User: The target is an ABC transporter related protein from Ferrimonas.

Target sequence: MHQLEIHNLHYRWPGSGRQLRLPKLTLEAGERAMLKGVSGSGKSTLLNLIAGVLRPDDGTLQLTGVELTQLSAGKRDRLRAESMGIVFQQFNLLPYLSVHDNIVLPLKFAPQRRQRVSDPEAEVSRLMDAMELPQSVLSRPVTELSVGQQQRVAVARALIGSPALILADEPTSALDPDSRDRFMALLTAQCQAAGSSLLLVSHDPALAECVDTQYQLQVDEQGTEVTRC

Starting nanobody, numbered sequentially along the chain: QVQLVESGGGLVQAGGSLRLSCAASGYTSKIFAMGWFRQAPGKEREGVAAMVEILSKTLYADSVKGRFTISRDKGKNTVYLQMDSLKPEDTATYYCAAFQMRSFILINMQWGQGTQVTVSS

Co-folded model of the target and the binder:
Amino acid sequence: MHQLEIHNLHYRWPGSGRQLRLPKLTLEAGERAMLKGVSGSGKSTLLNLIAGVLRPDDGTLQLTGVELTQLSAGKRDRLRAESMGIVFQQFNLLPYLSVHDNIVLPLKFAPQRRQRVSDPEAEVSRLMDAMELPQSVLSRPVTELSVGQQQRVAVARALIGSPALILADEPTSALDPDSRDRFMALLTAQCQAAGSSLLLVSHDPALAECVDTQYQLQVDEQGTEVTRC
Amino acid sequence: QVQLVESGGGLVQAGGSLRLSCAASGYTSKIFAMGWFRQAPGKEREGVAAMVEILSKTLYADSVKGRFTISRDKGKNTVYLQMDSLKPEDTATYYCAAFQMRSFILINMQWGQGTQVTVSS
């Protein structure tokens, strides 16, 4: 059973004549995969296509059996909220909100995701422990936390309600090697515990050790082609 | 893309008041929070006040509590910052920000161009 299934995906960058081509990408339940390529190869474009932010020019893209390319923008927003968690290299946390309020935010937008959480306060506490964050910071504004702690809060937010897919966009680019390794260990362990599949977008070859499958973005004369390694 | 238009800045003497406004347009998904940041010369941009509708919360920086009030125009994406008992240290460029739930359960924060507030002693 595929969590993510992509066939013959094409996207033409406006004004350039260049295109991104992805013949096939599949991600099974609980599988971890990596999209790798150099800066400017189209990693962010591909991530935005998978998340349904950008609409492809051709091909199919299914998340949990739902075809994103046929949904309206509003329905794609709802499917993202229900079925995806996102971890970015930048925090994208709401700086006025407490740690707690940032973590529970997806449950306010995603009723079915909310229904999977019988006790949100207990689940927040569990995620805090799992991400090695002290309970004492729950009520503090996220801006008072270290960079690494803020990223761990972002993981907790991404995972609450056990979404089908976790997308991680350059999640360790600001971390030293020891902090990177610890963060990736925590992220992958919690994806496994939640039953979530993980798709990493990165140029860091060290992250290859954390995944089951790799895809390479290869730049050519026509743009970028994505192939399984 | 969200467009944010700030207005209401100006020069005022200490102890005085100003009212800033910010209107949002061009949004493609629901704006769930709007707020104000400020930046004084040589300092980092700091949060001032925000309304987070989905949480039914209004938030203020400690430095402005009791003096500033954020409010919104019902039925419009327009937010106001009433600034009373102004002090010289409130002198800054004030930026409106809007927060959308968009791609990836992502808080997409957009900025206005800013409006100058100068408080003379």

Expert: All structures and binding effects described here come from computed models of the complex, not from measurements.

User: The first trial changes the binder's F to W at position 99. What happens?

Expert: F99, in CDR3, rests against the target's L94 and Y96. The mutation is predicted to be tolerated, with no real gain, so the starting design remains the current lead. W99 only grazes target L94, and binder I105 loses its contact with target R80. The larger ring apparently adds no useful packing.

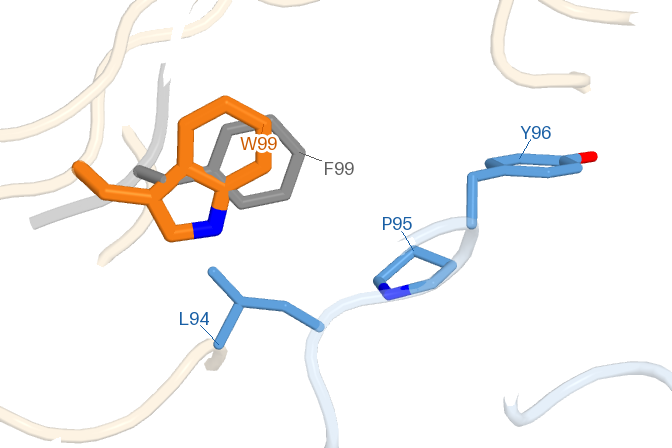
F to W at position 99, with the old side chain gray, the new one orange and target L94, P95 and Y96 blue. Dashes in these pictures mark polar contacts in a single prediction; the text counts only contacts that most of the models share.

User: What about S to Q at position 103?

Expert: S103, also in CDR3, lies against target R80. Predicted affinity is essentially unchanged, and the mutation is not kept. Q103 touches target V53 and forms a backbone hydrogen bond with R80, which may simply replace one modest interaction with others of similar worth.

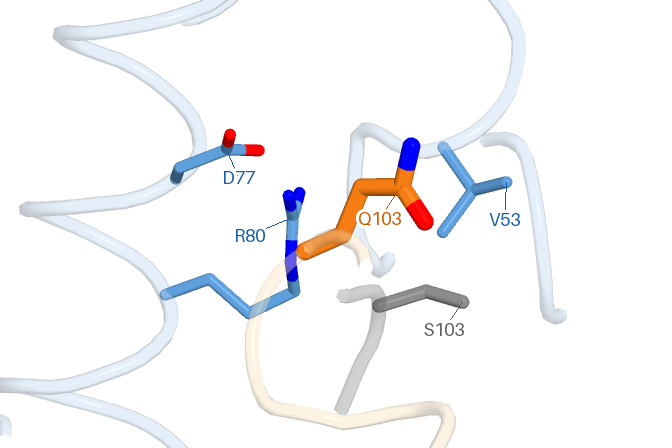
S to Q at position 103, with target V53, D77 and R80.

User: And A to M at position 50?

Expert: A50, in CDR2, contacts target Y96. The mutation is predicted to be advantageous, and this variant becomes the current lead. M50 makes only glancing contact with the target's P95 and Y96, so the contacts do not explain the gain.

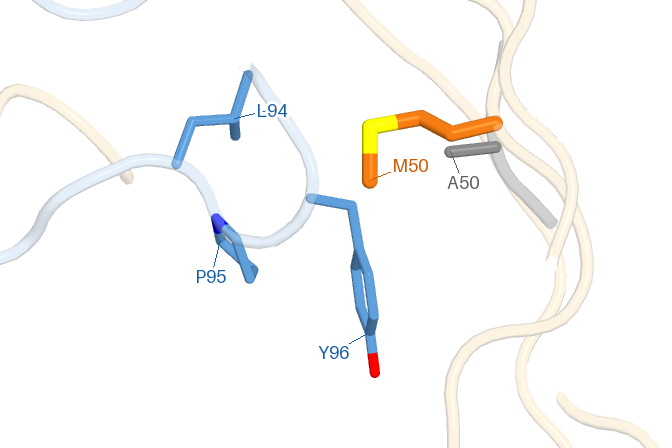
A to M at position 50, with target L94, P95 and Y96.

User: What comes of I to E at position 54 together with F to W at position 99?

Expert: I54, in CDR2, leans on K108 and F109 in a target helix, while binder F99 has no consistent partner in the current lead. The pair is computed to be unfavorable and is dropped. E54 keeps F109 but loses K108, despite their opposite charges. W99 meets target L94 and binder M50 meets target Y96, but binder I107 loses a backbone hydrogen bond to target N92. Since W99 is tolerated in the starting design, the charge at 54 is the likelier cause, though it is not tested alone.

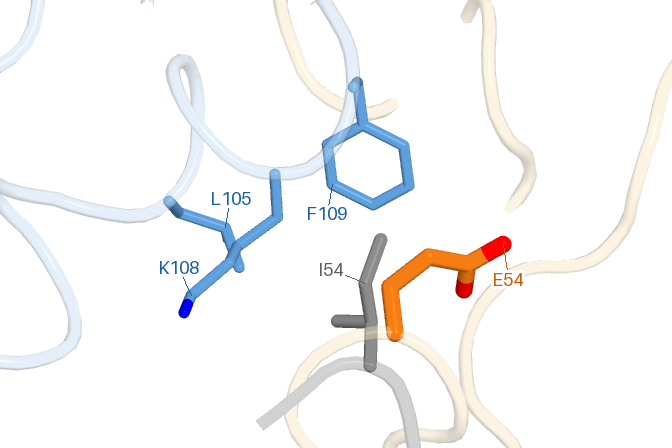
I to E at position 54, with target L105, K108 and F109.

User: How does L to H at position 55 fare?

Expert: L55, in CDR2, nestles among the target's L97, D101, L105 and K108. Predicted affinity decreases sharply, so leucine stays. The variant has no reliably modelled binding arrangement. A flat, polar histidine probably fits poorly in a site formed partly by leucines.

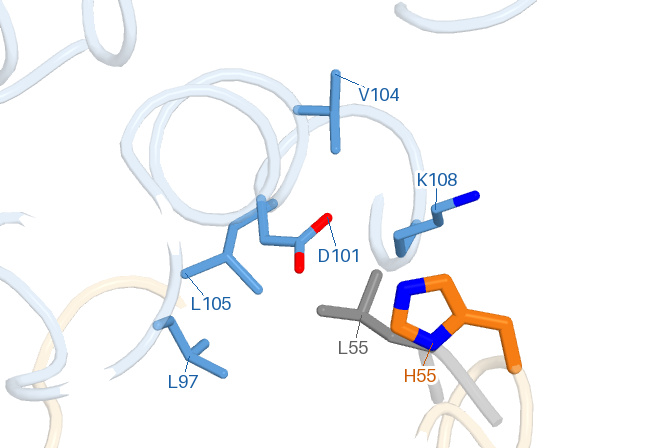
L to H at position 55, with target L97, D101, L105 and K108.

User: What about K to N at position 57 with I to M at position 107?

Expert: K57, in CDR2, forms a salt bridge with target D101. I107, in CDR3, touches target L94 and makes the backbone hydrogen bond to target N92. The combination is predicted to be damaging and is set aside. The binder's placement is too uncertain to assign new contacts. Losing the charge, losing isoleucine's branched shape, or both could be responsible.

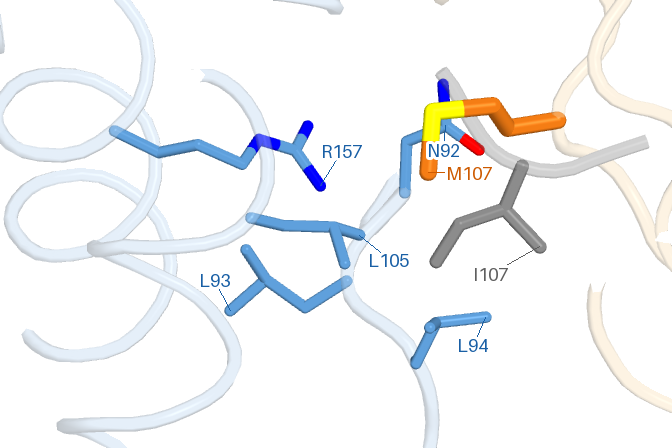
I to M at position 107, with target N92, L94, L105 and R157.

User: And K to A at position 57, by itself?

Expert: This replaces the same lysine that pairs with target D101. The mutation is computed to be unfavorable, and K57 is retained. Again no dependable pose emerges. Neither alanine nor asparagine can form the salt bridge, which suggests that the positive charge matters in both trials.

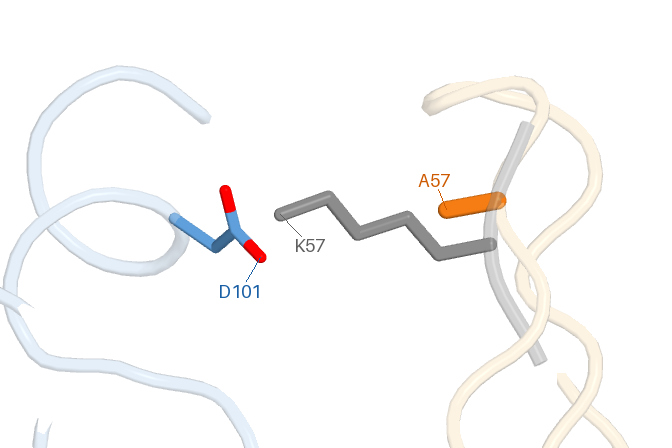
K to A at position 57, with target D101.

User: What happens with F to G at position 104 and L to V at position 106?

Expert: In the current lead's CDR3, F104 has no stable contact with the target, and L106 just brushes target F88 and N92. Predicted affinity increases greatly, and both mutations join M50 in the current lead. The binder settles into a different pose, with V106 against target V53 and F88, and G104 lightly touching target D77 and A81.

Their neighbours gain contacts too. Binder S103 hydrogen bonds to the backbone of target A51 and lies against G52, while binder I105 trades target F88 for A51. Less bulk and a more flexible backbone may let the loop sit more closely, but neither mutation can be credited separately.

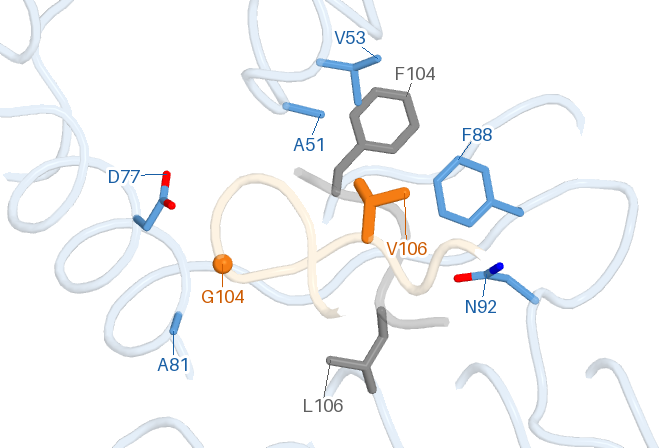
F to G at position 104 and L to V at position 106, with the old binder overlaid on the new pose beside target V53, D77, A81 and F88.

User: How about L to G at position 55 plus S to G at position 103?

Expert: Binder L55 sits among target L97, D101, L105 and K108, and binder S103 engages target A51 and G52. These mutations are predicted to be severely damaging and are not kept. The pose moves, leaving G55 without a steady partner, while G103 makes a backbone-to-backbone hydrogen bond with target A81. Binder M50 gains target P95, but the binder's K57, I105 and V106 lose packing against target D101, A51 and F88, respectively. Emptying the leucine's site plausibly contributes, given the histidine result.

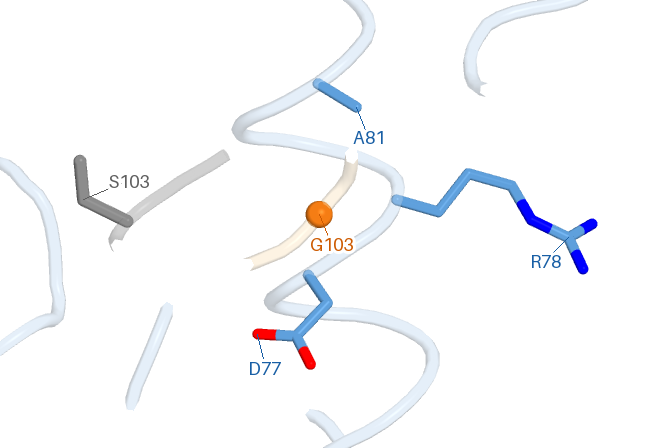
S to G at position 103, with the old binder overlaid on the new pose beside target D77, R78 and A81.

User: And F to I at position 99 with S to V at position 103?

Expert: In the current lead, F99 contacts target L94, and S103 bonds to the backbone of target A51 and touches G52. Predicted affinity decreases steeply, so neither mutation is adopted. The models give no trustworthy pose. Valine has no hydroxyl for that hydrogen bond, which may matter, although the loss of the ring at 99 could also contribute.

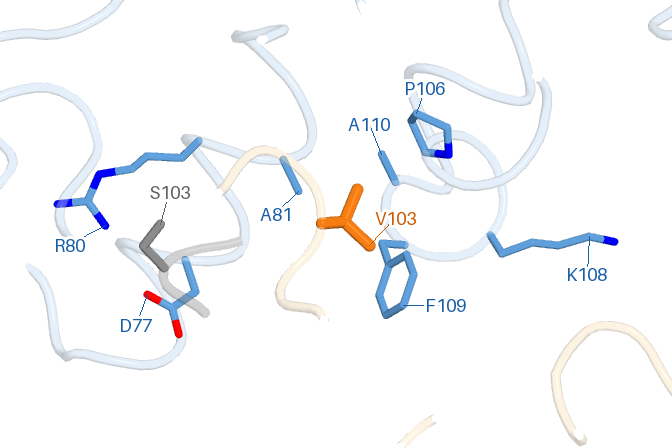
S to V at position 103, with the variant overlaid on the earlier pose near target D77, R80, A81 and F109.

User: What do S to D at position 103 and G to Y at position 104 do?

Expert: Binder S103 meets target A51 and G52, while G104 skims target D77 and A81. The pair is computed to be strongly unfavorable and is discarded. D103 contacts target V53 and R80, forming a salt bridge and a backbone hydrogen bond with the latter, but sits near the target's negatively charged D77. Y104 presses against target D77, A81 and F109, and binder I105 loses target A51 and M84. Charge repulsion and the disturbed seating of I105 may outweigh the added contacts.

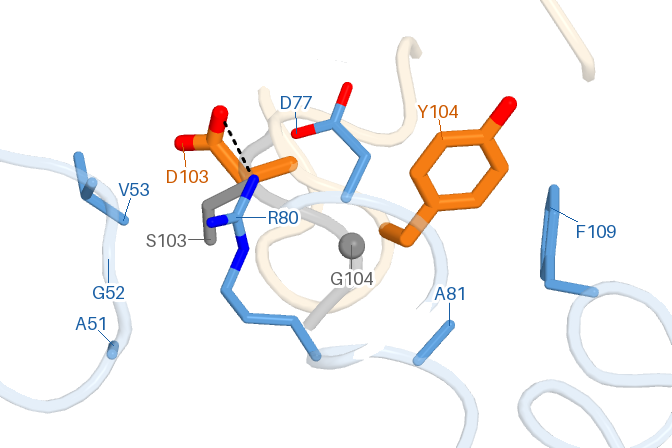
S to D at position 103 and G to Y at position 104, with target V53, D77, R80, A81 and F109.

User: What about I to T at position 105?

Expert: I105, in CDR3, is tucked against the target's A51, R80, M84 and I86. This single mutation is predicted to be highly damaging, so isoleucine stays. T105 makes only faint contact with target G85, I86 and P106, though binder M101 gains target L105. The smaller, polar threonine probably cannot fill this largely hydrophobic site.

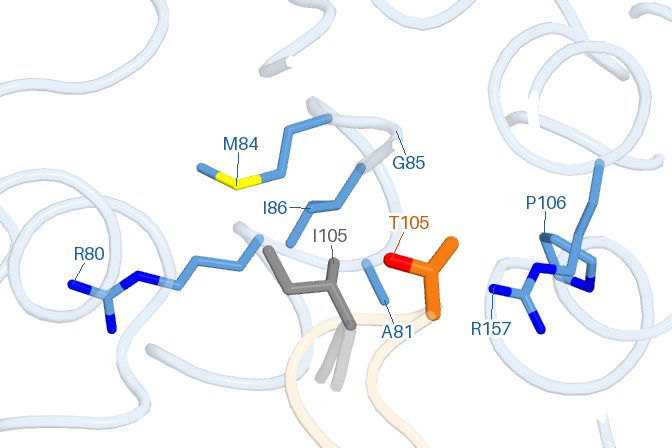
I to T at position 105, with target R80, M84, G85, I86 and P106.

User: And L to N at position 55 combined with I to R at position 107?

Expert: Binder L55 contacts target L97, D101, L105 and K108, and binder I107 engages target N92 and L94. Predicted affinity decreases by a wide margin, and the current lead stands. No pose is certain enough to describe. Both mutations put polar groups beside target leucines, a likely cost, but their shares cannot be separated.

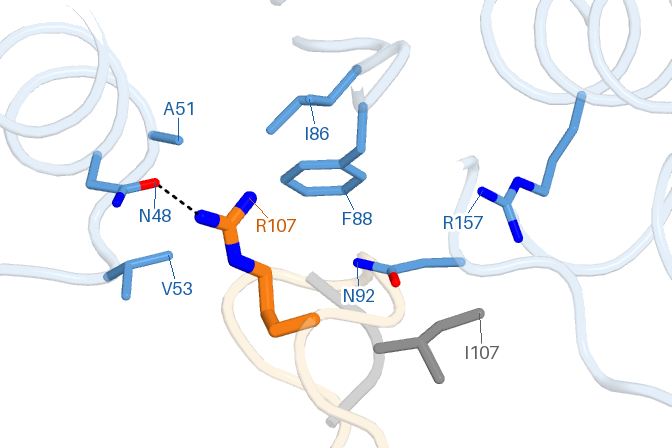
I to R at position 107, with target V53, I86, F88, N92 and R157.

User: How does L to T at position 59 turn out?

Expert: L59, in CDR2, rests on target L97. The mutation is predicted to be tolerated but brings no clear benefit and is not carried forward. T59 lightly touches target Y96 and L97. Binder K30 gains a salt bridge with target D77, while binder L55 and K57 lose packing against target L97 and D101, respectively. These changes may roughly cancel.

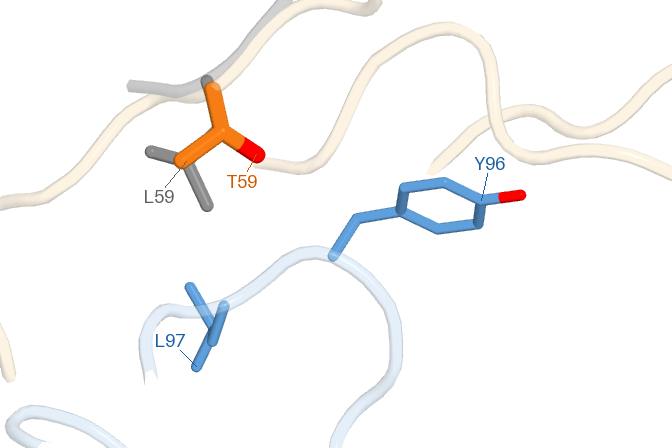
L to T at position 59, with target Y96 and L97.

User: What about R to W at position 102?

Expert: R102, in CDR3, only grazes target V53. The mutation is computed to be about neutral, so the current lead keeps arginine. W102 lies more fully against V53, but this contact may be too peripheral to add much.

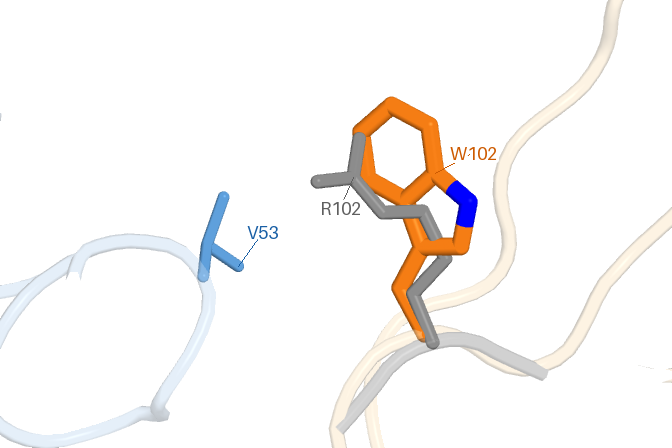
R to W at position 102, with target V53.

User: And F to Y at position 32?

Expert: F32, in CDR1, sits against the target's L94, L105 and F109. The mutation is computed to be very unfavorable and is rejected. The binder repositions, and Y32 retains only F109. Binder I105 leaves target A51 and gains F88 and R157, and binder V106 adds a backbone hydrogen bond to target N92. Binder F37 and S103 lose target P95 and G52, respectively. The added hydroxyl is probably hard to accommodate in such a nonpolar patch.

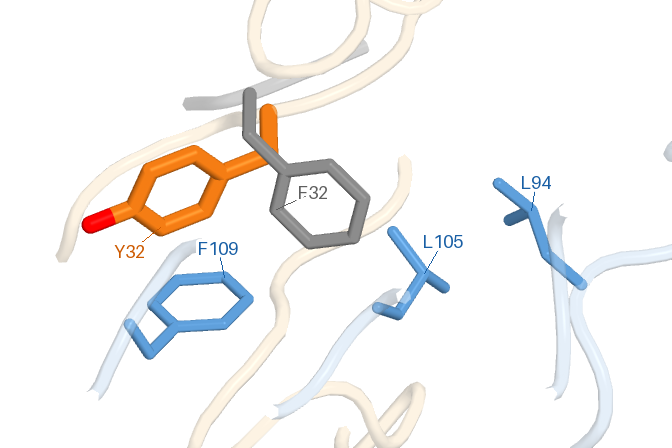
F to Y at position 32, with target L94, L105 and F109.

User: What happens with I to T at position 105 and I to Q at position 107?

Expert: Binder I105 contacts target A51, R80, M84 and I86, while I107 touches target L94 and hydrogen bonds to N92. Predicted affinity decreases greatly, and both isoleucines stay. T105 meets target I86 and F88, and Q107 just brushes target V53 and N92. Binder S103 leaves target G52, hydrogen bonding to D77 and touching R80. Binder M101 gains target L105, and binder V106 loses target F88. T105 is highly damaging alone and could account for the result, so the effect of Q107 is unclear.

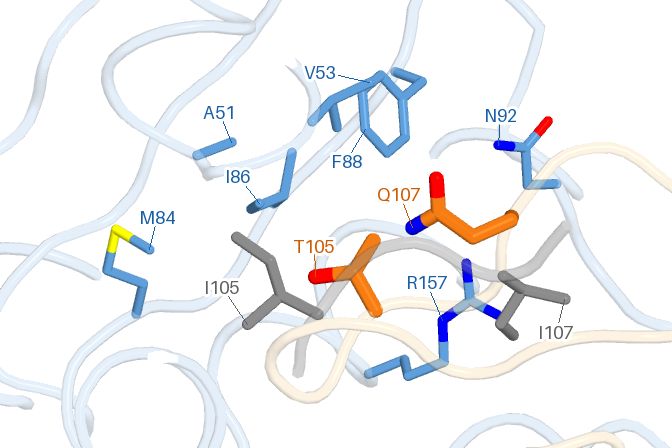
I to T at position 105 and I to Q at position 107, with target A51, V53, M84, I86, F88 and N92.

User: Which design is best overall, and what does this target want from a binder?

Expert: The best design carries A to M at position 50, F to G at position 104 and L to V at position 106. Its predicted affinity is far above that of the start, and its interface is modelled with confidence.

Final sequence: QVQLVESGGGLVQAGGSLRLSCAASGYTSKIFAMGWFRQAPGKEREGVAMMVEILSKTLYADSVKGRFTISRDKGKNTVYLQMDSLKPEDTATYYCAAFQMRSGIVINMQWGQGTQVTVSS

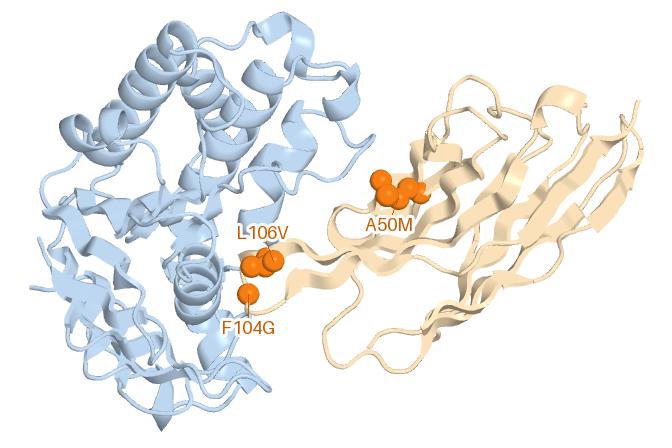
The final complex, with the target pale blue, the binder pale orange and side chains that differ from the start as orange spheres.

The predictions favor a mainly hydrophobic interface. Single mutations point most clearly to three binder positions: phenylalanine at 32 against target L94, L105 and F109; leucine at 55 among target L97, D101, L105 and K108; and isoleucine at 105 against target A51, R80, M84 and I86. They also favor a positive charge at 57, opposite target D101, and methionine over alanine at 50.

Evidence from paired mutations is less direct. It supports glycine at 104 together with valine at 106, serine at 103 to bond with the target's backbone, and isoleucines at 54 and 107. The binder has some latitude at 59, 99 and 102.

The predictions argue against adding polar groups at 32, 55 or 105, even a single hydroxyl, against removing the charge at 57, and against combining an acidic residue at 103 with a bulky ring at 104.